User: A proline in a loop of the target, a carboxymuconolactone decarboxylase family protein from Gammaproteobacteria, lies against both helices of a minibinder.

The target sequence is MSDPENPQDTSLPPDPPARIPPLAPEERNEAQQQVVDIFSAPGRLPVNLNPVLATLAQHPPVAAPFLRFNNYLLTDSTLPVRLRQLAILRTTWLQRGVYPWSSHLRTSLRNGLQESDFAPVQEGSGSAYFNAEERAVLRAVEQLLAQARLDDDHWQALTGFLSQQQVMDLLFTVGTYSMLCMVSNSLGIGREEDLRQLAARFGAPEWQ

The starting binder is MTLKEELIEMYNFLDRKQFELGKLIKNSDNLSPEELERTKKAFERAVKQADEVEKIFEEENLYDDIF

Folding the sequences together gives this model.
């Protein structure tokens, strides 16, 4: 039985230790505890149970503004949620984001995407699986990561069905998740068991 | 308040207590040996209780989508 809550018989090997592992609560300084207090809101996962937060909270001046900005992209973005998730999945696949790709397999399923979406997004904008609007978003992600800009054709394709604010949210989403890939990969941030299981089922970029 | 929210609050309380009790242990000049021992036991209890709450998060798959 492949039960994530029974790791002895069916669990995947844990990821290697992070370069900056979570800090035990008694080892925090006051500034680090202040970040933990700020992000210990009701309904939010405790800081030390989220591997990205557990590491980033050790550098408060970066953690606080990053977390506020990332929260906007996931809770208040003007992008339709499917297009947001396709953009994130494509970005994190192309940038080999081990943690953010795996996390967004879970997020995508919780937000109404299907398991059948995951192989086509790895294939990208050339996949016949996607409709024209979805392909336009995937092409935009691919150009942004390759060339750090949208040319006029990509811009016009997007603005044919997205507002300017929605295109701005797309740009910041791609940029933020590319940055998160660089940060999480370089710090070696490990995945929870359920994320390792999802990545084993649906594909994972490789670290190193 | 939901079960998930109650468990989050419980974990955060225990996490904060580990921070506070750890400070008290590190700054123990004003503690008698008996007070220090009680403080260390309270700290160890907070650690164990937080571990039990974490197991419930794992068993119930209560992780959030924040990255």
């Amino acid at each position: 039985m492949s039960d994530p809550e029974n790791p002895q018989d069916t669990s995947l090997p844990p990821d290697p230790p992070a370069r900056i592992p979570p800090l035990a609560p008694e080892e925090r300084n006051e500034a680090q505890q202040q970040v933990v207090d700020i992000f210990s809101a009701p309904g939010r996962l405790p800081v030390n149970l989220n591997p990205v937060l557990a590491t980033l909270a050790q550098h408060p001046p970066v953690a606080a503004p990053f977390l506020r900005f990332n929260n906007y992209l996931l809770t208040d973005s003007t992008l339709p949620v499917r297009l947001r998730q396709l953009a994130i999945l494509r970005t994190t696949w192309l940038q080999r984001g081990v943690y953010p790709w795996s996390s967004h397999l879970r997020t995508s399923l919780r937000n109404g995407l299907q398991e059948s979406d995951f192989a086509p997004v790895q294939e990208g904008s050339g996949s016949a699986y996607f409709n024209a609007e979805e392909r336009a978003v995937l092409r935009a992600v691919e150009q942004l990561l390759a060339q750090a800009r949208l040319d006029d054709d990509h811009w016009q394709a997007l603005t044919g069905f997205l507002s300017q604010q929605q295109v701005m949210d797309l740009l910041f989403t791609v940029g933020t998740y590319s940055m998160l890939c660089m940060v999480s990969n370089s710090l070696g941030i490990g995945r929870e068991e359920d994320l390792r299981q999802l990545a084993a089922r649906f594909g994972a970029p490789e670290w190193q | 308040m939901t079960l998930k929210e109650e468990l989050i609050e419980m974990y955060n309380f225990l996490d904060r207590k580990q921070f506070e009790l750890g400070k008290l242990i590190k700054n123990s000049d004003n503690l008698s040996p008996e007070e220090l021992e009680r403080t260390k036991k309270a700290f160890e209890r907070a650690v164990k209780q937080a571990d039990e709450v974490e197991k419930i998060f794992e068993e119930e798959n209560l992780y959030d989508d924040i990255f």

How does the binder sit on it?

Advisor: Every structure and binding outcome here comes from prediction, and none from experiment. The binder's helices meet that proline, target Pro46, and the first helix runs on to target Pro25 and Arg28. The binder's C-terminal tail reaches target Arg106, Arg110 and a hydrophobic pocket. Each variant is built on, and compared with, the incumbent, the best design so far.

User: What does p.Asp15Glu do in the first helix?

Advisor: Predicted affinity decreases sharply. Like aspartate, the glutamate lies against target Pro25 and forms a salt bridge with Arg28, and it adds a hydrogen bond to Asn48. However, binder Lys26 loses its salt bridge to target Glu27, and binder Phe57 leaves target Pro46. The extra methylene may shift how the binder sits.

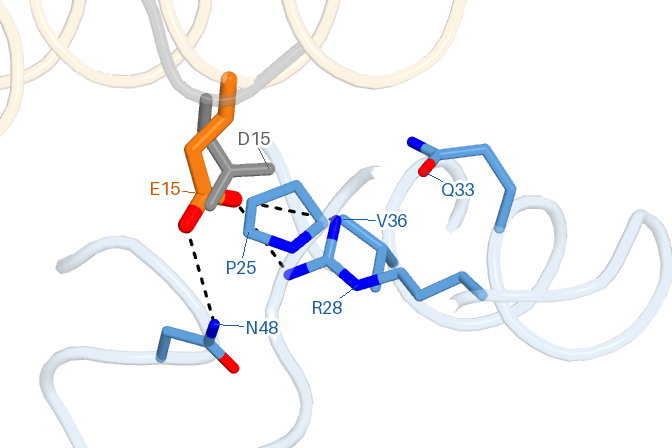
The site of p.Asp15Glu, with the old side chain gray, the new one orange, and target residues including Pro25, Arg28 and Asn48 blue. Each close-up shows one of several predicted models, with close polar atoms joined by dashes; the text follows the consensus of the predictions, so the two can differ.

User: And p.Tyr11Glu with p.Arg16Leu, in the same helix?

Advisor: There is a large decrease in predicted affinity. Binder Tyr11 normally covers target Pro46 and Leu49, while binder Arg16 touches target Gln33 and pairs with Asp37. The variant cannot be placed reliably, so its contacts are unknown. Either a charge on a hydrophobic patch or the missing salt bridge could be responsible.

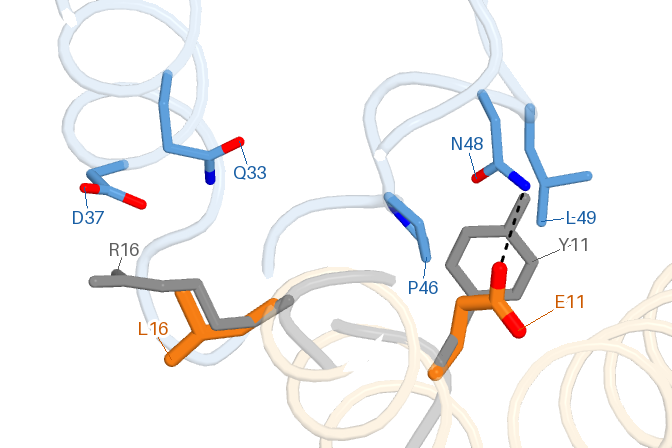
The p.Tyr11Glu and p.Arg16Leu mutations near target Gln33, Asp37, Pro46 and Leu49.

User: What about p.Glu58His, in the second helix?

Advisor: Predicted affinity is essentially unchanged, and the incumbent stays. Neither side chain makes lasting contact with the target, which probably explains the tolerance.

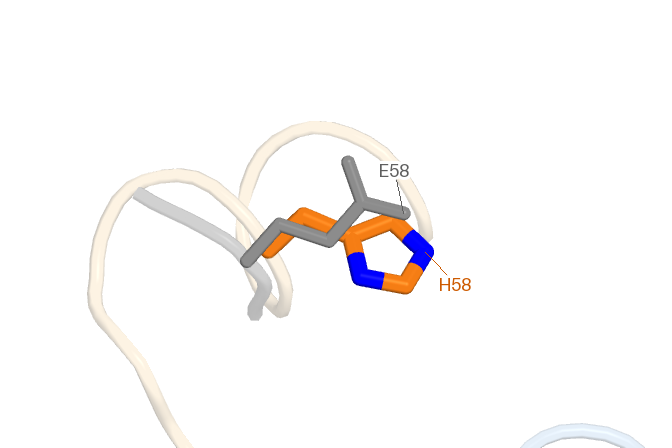
The p.Glu58His mutation, with no target residue near enough to draw.

User: How do p.Phe43Met and p.Phe57Leu fare in that helix?

Advisor: Together they decrease predicted affinity. Methionine keeps the contact with target Glu26. The ring at binder position 57 spans target Leu45, Pro46 and Leu49, whereas leucine only grazes the last two. Thinner hydrophobic cover is a plausible cause, though neither mutation is tested alone.

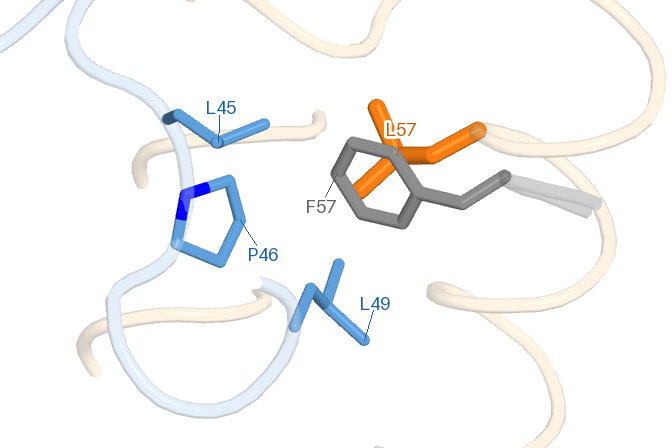
The p.Phe57Leu mutation beside target Leu45, Pro46 and Leu49.

User: And p.Phe57Arg with p.Glu60Gln?

Advisor: Predicted affinity decreases. Arginine retains only target Leu49 of the ring's three partners, and binder position 60 has no persistent contact in either form. That suggests a flexible, charged side chain suits this nonpolar patch poorly.

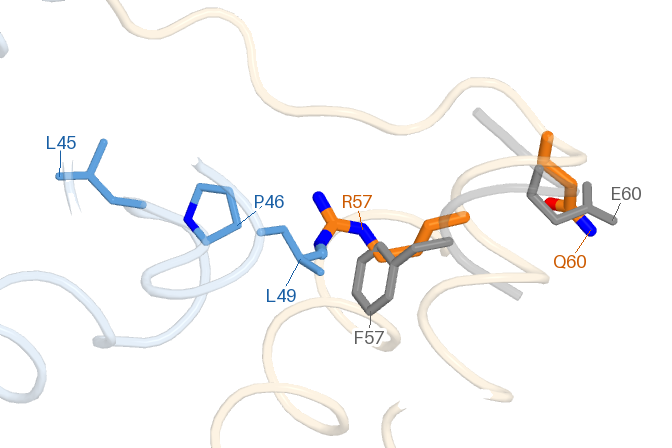
The p.Phe57Arg and p.Glu60Gln mutations, with target Leu45, Pro46 and Leu49.

User: Back in the first helix, what of p.Glu5His with p.Phe19Val?

Advisor: This pair brings a decrease in predicted affinity. Binder position 5 only brushes the target loop around Gly43, before and after. Binder Phe19 rests on target Pro25, Arg28 and Gln33, but valine reaches just Pro25, and binder Lys23 loses its salt bridge to target Glu30. Valine may be too short to fill the space.

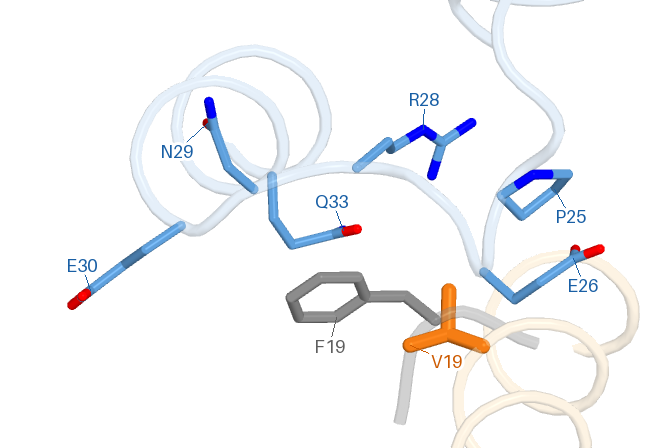
The p.Phe19Val mutation near target Pro25, Arg28 and Gln33.

User: What does p.Phe19Leu do alone?

Advisor: Predicted affinity decreases greatly, and no dependable binding arrangement emerges. Leucine is still hydrophobic, so the ring's size and flat shape probably matter against target Pro25, Arg28 and Gln33.

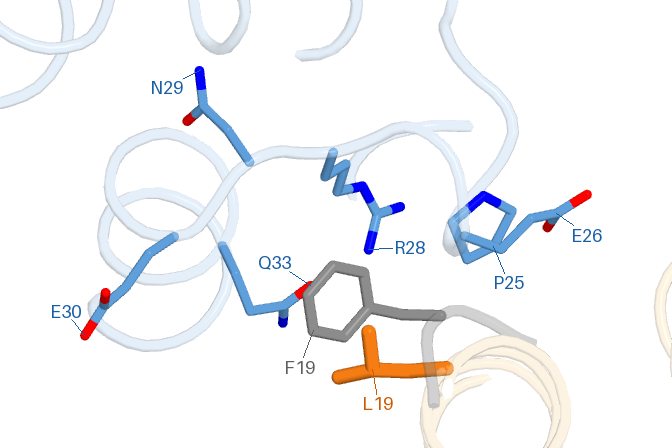
The p.Phe19Leu mutation, with target Pro25, Arg28 and Gln33.

User: And p.Asn12Lys with p.Phe19Tyr?

Advisor: The result is a decrease in predicted affinity. Tyrosine keeps all three of the ring's partners. Lysine keeps asparagine's contact with target Pro46 and adds hydrogen bonds to the backbone of Ser40 and Ala41. Yet the salt bridge from binder Lys23 to target Glu30 goes, as does binder Phe57's contact with target Pro46. Either mutation could be the cause.

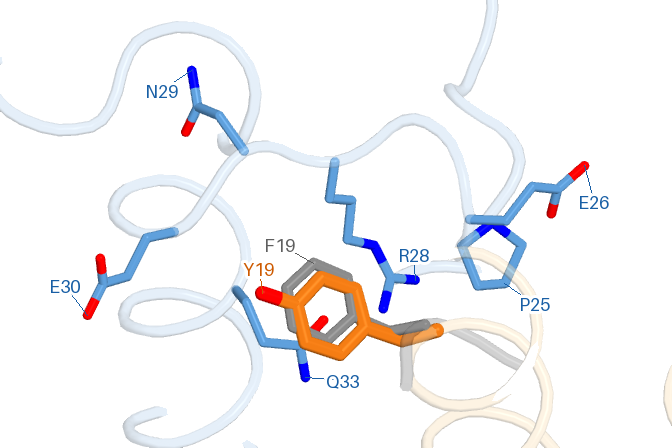
The p.Phe19Tyr mutation among target Pro25, Arg28, Glu30 and Gln33.

User: What happens with p.Ile8Ser, earlier in that helix?

Advisor: Predicted affinity increases, making this variant the incumbent. Isoleucine lies against target Gly43, Arg44 and Pro46. Serine keeps Pro46 and hydrogen-bonds to the Gly43 backbone. Binder Lys4 and Glu5 now settle against target Gly43, and binder Asn12 against target Ser40. Glycine leaves its backbone accessible, and a small polar side chain seems to let the helix approach it closely.

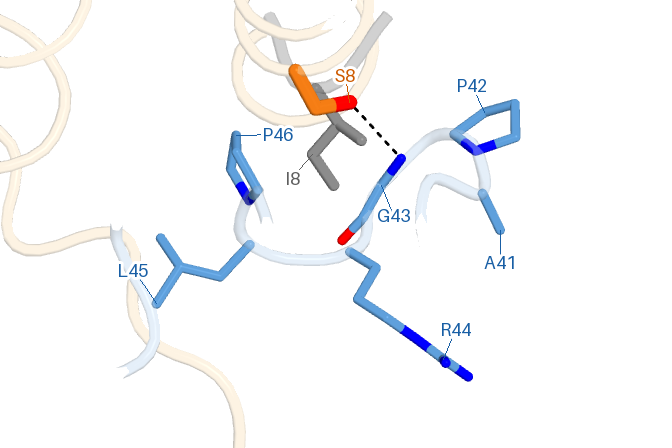
The p.Ile8Ser mutation beside target Gly43, Arg44 and Pro46.

User: How about p.Asn12Glu with p.Phe57Tyr, one in each helix?

Advisor: Against the new incumbent, predicted affinity decreases. Glutamate trades asparagine's hydrogen bond to the backbone of target Ser40 for one to Ala41, and tyrosine retains target Leu45, Pro46 and Leu49. Binder Ser8 slips off target Pro46, but these modest changes do not clearly explain the result.

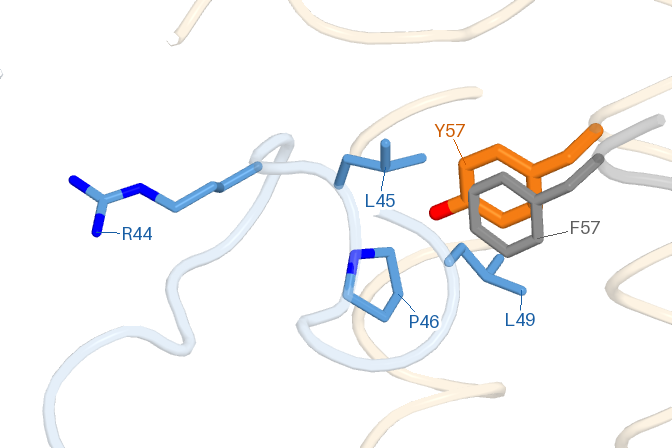
The p.Phe57Tyr mutation against target Leu45, Pro46 and Leu49.

User: What does p.Ser8Leu do?

Advisor: It causes a steep decrease in predicted affinity. Leucine touches the target from Gly43 through Pro46 but cannot make serine's hydrogen bond. Binder Lys4 and Glu5 lose target Gly43, and binder Phe57 loses target Pro46. As with isoleucine, bulk here appears to hold the helix off the loop.

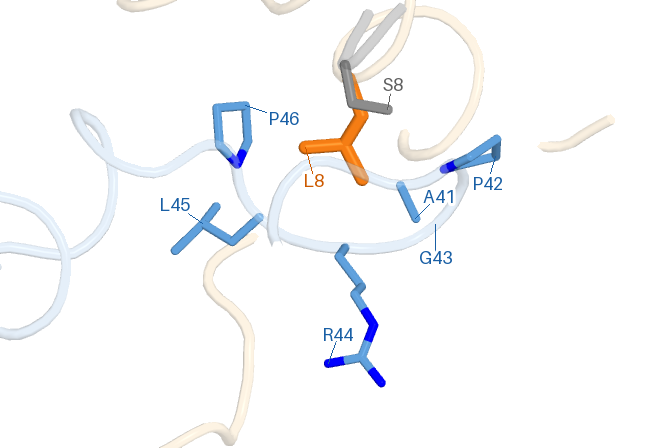
The p.Ser8Leu mutation along the target loop from Ala41 to Pro46.

User: And p.Glu54Leu in the second helix, with p.Phe67Tyr at the tail's tip?

Advisor: Predicted affinity decreases substantially. Leucine keeps glutamate's contact with target Leu49 and adds Pro46 and Asn48. Binder Phe67 occupies the pocket lined by target Val52, Leu53, Phe66, Leu67 and Leu180. Tyrosine loses Leu53, Phe66 and Leu180, along with a hydrogen bond from its backbone to target His104. A hydroxyl may fit badly in this oily pocket, although the leucine could contribute too.

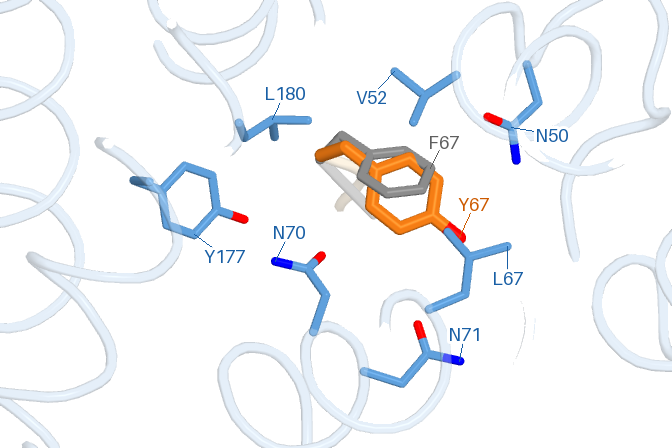
The p.Phe67Tyr mutation with target Val52, Leu67, Asn70 and Leu180.

User: What about p.Asn12Ile with p.Phe19Met?

Advisor: The decrease in predicted affinity is large. Isoleucine touches target Ser40 and Ala41 but gives up the hydrogen bond to the Ser40 backbone. Methionine holds only target Pro25, losing Arg28, Glu30 and Gln33. This fits a preference for a ring at binder position 19, without isolating it.

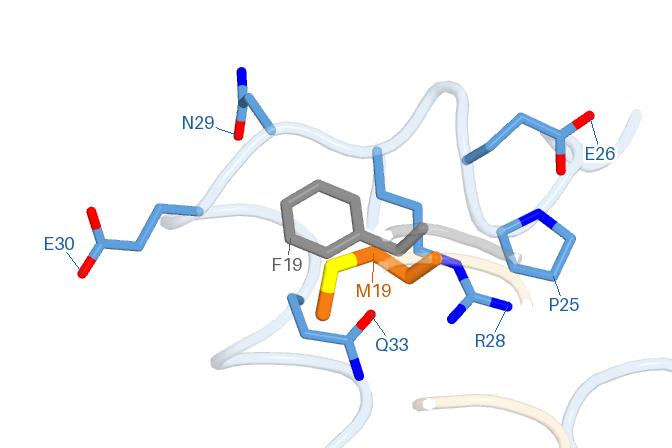
The p.Phe19Met mutation near target Pro25, Arg28, Glu30 and Gln33.

User: In the tail, what follows from p.Asp64Glu with p.Asp65Glu?

Advisor: Lengthening both acids decreases predicted affinity. Binder Glu64 gains a salt bridge to target Arg44 but loses the hydrogen bond from its backbone to target Arg106. Binder Glu65 preserves the salt bridges to target Arg106 and Arg110 and the hydrogen bond to Thr107. With so much retained, the cause is unclear, though longer side chains generally cost more to immobilize.

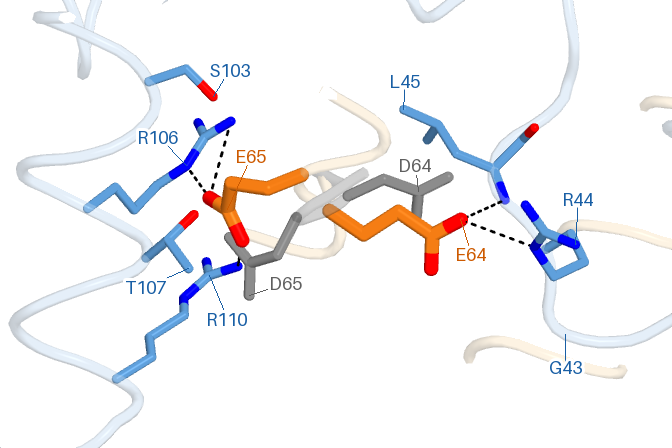
The p.Asp64Glu and p.Asp65Glu mutations with target Arg44, Arg106, Thr107 and Arg110.

User: And p.Lys4Pro with p.Tyr11Leu, in the first helix?

Advisor: Predicted affinity decreases with these two. Proline loses lysine's contact with target Gly43, and leucine keeps target Pro46 but not Leu49. Proline might disturb the helix, or leucine might cover too little of the patch.

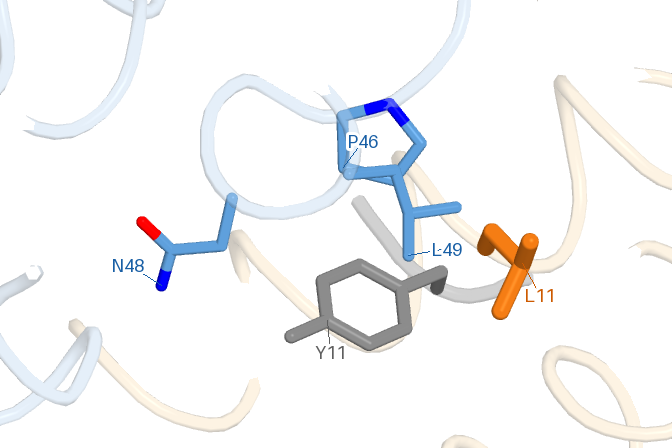
The p.Tyr11Leu mutation beside target Pro46, Asn48 and Leu49.

User: What of p.Asn12Asp, with p.Tyr63Asn in the tail?

Advisor: They increase predicted affinity, and both pass into the incumbent. Aspartate only skims the target loop, losing the hydrogen bond to Ser40. Binder Tyr63 lies against target Arg106, Glu192 and Asp194, with its backbone bonded to Arg110. Asparagine keeps Arg106 and hydrogen-bonds to both Arg110 and Asp194, plausibly suiting these charged neighbours better. New hydrogen bonds also link binder Lys4 to the backbone of target Gly43, and the backbone of binder Phe67 to target Tyr177. Neither mutation can be credited alone.

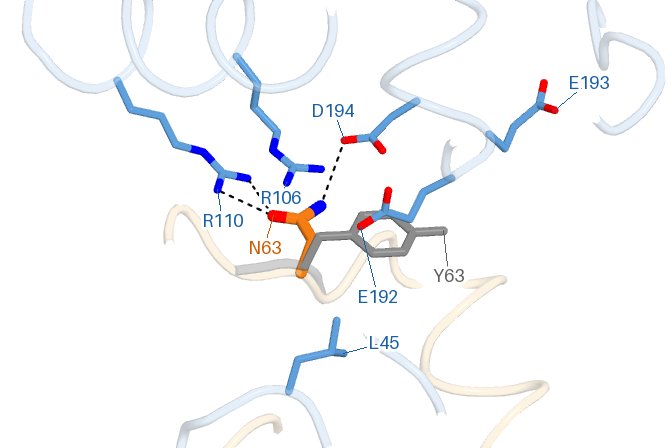
The p.Tyr63Asn mutation among target Arg106, Arg110, Glu192 and Asp194.

User: How do p.Gln18Trp and p.Lys23Gln fare, in the first helix?

Advisor: Predicted affinity decreases steeply. Tryptophan keeps glutamine's contact with target Pro25 and adds a hydrogen bond to Glu26. However, binder Gln23 cannot form lysine's salt bridge to target Glu30, and binder Phe19 loses that residue too. The missing charge, the added bulk or both may be responsible.

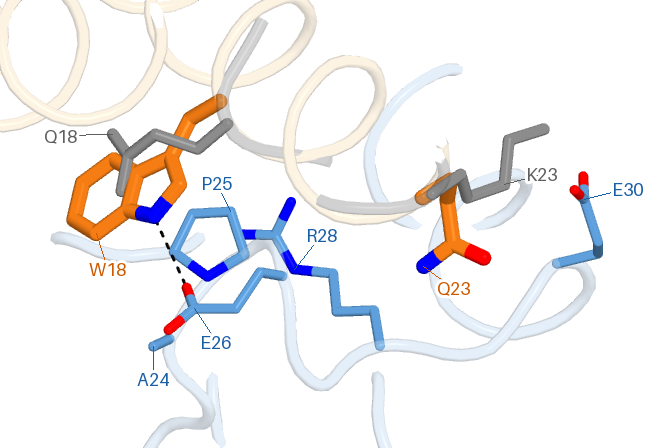
The p.Gln18Trp and p.Lys23Gln mutations near target Pro25, Glu26 and Glu30.

User: And p.Asp65Ala, in the tail?

Advisor: A large decrease in predicted affinity follows. The salt bridges to target Arg106 and Arg110 and the hydrogen bond to Thr107 disappear, leaving a hydrogen bond from the alanine's backbone to Arg106. Distant contacts shift as well, with binder Tyr11 leaving target Leu49, so the carboxylate probably helps position the whole binder.

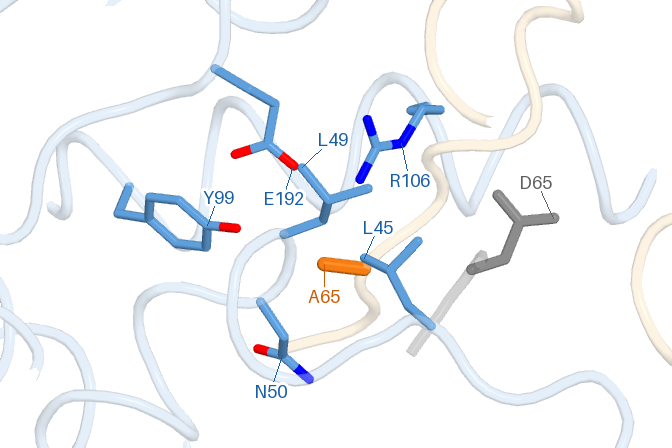
The p.Asp65Ala mutation, with the old binder overlaid on the new pose and target Leu45, Tyr99 and Arg106 among the residues drawn.

User: Which design comes out best overall?

Advisor: The incumbent carrying p.Ile8Ser, p.Asn12Asp and p.Tyr63Asn shows a large increase in predicted affinity over the start, with a confidently modelled interface.

Its sequence is MTLKEELSEMYDFLDRKQFELGKLIKNSDNLSPEELERTKKAFERAVKQADEVEKIFEEENLNDDIF

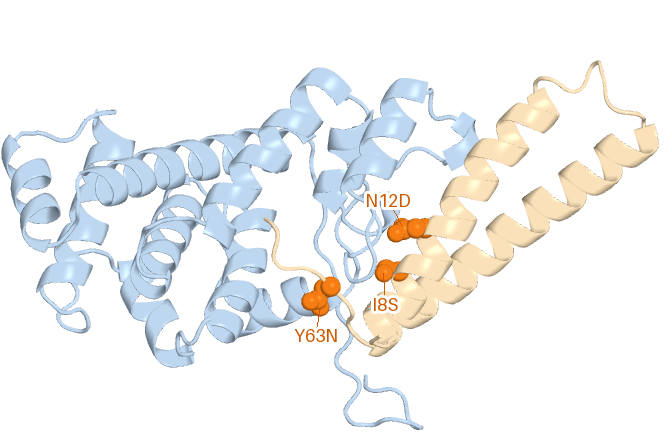
The whole final complex, with the target pale blue, the binder pale orange and side chains that differ from the start as orange spheres.

User: What does this target want from a binder?

Advisor: Single mutations give the clearest evidence. The predictions favor a small hydrogen-bonding side chain at binder position 8 against the backbone of target Gly43, and a short acid at binder position 15 facing target Arg28. They also favor binder Phe19 over target Pro25, Arg28 and Gln33, and the carboxylate of binder Asp65 between target Arg106 and Arg110.

Paired mutations suggest, less firmly, keeping binder Tyr11 and Phe57 on target Pro46 and Leu49, and binder Phe67 in the hydrophobic pocket. They also support positive charges at binder positions 16 and 23, opposite target Asp37 and Glu30, and the combination of binder Asp12 and Asn63.

The models argue against bulk at binder position 8, longer acids, and nonaromatic replacements for the interface rings. Extra contacts alone are a poor guide, since several variants gain them while predicted affinity decreases.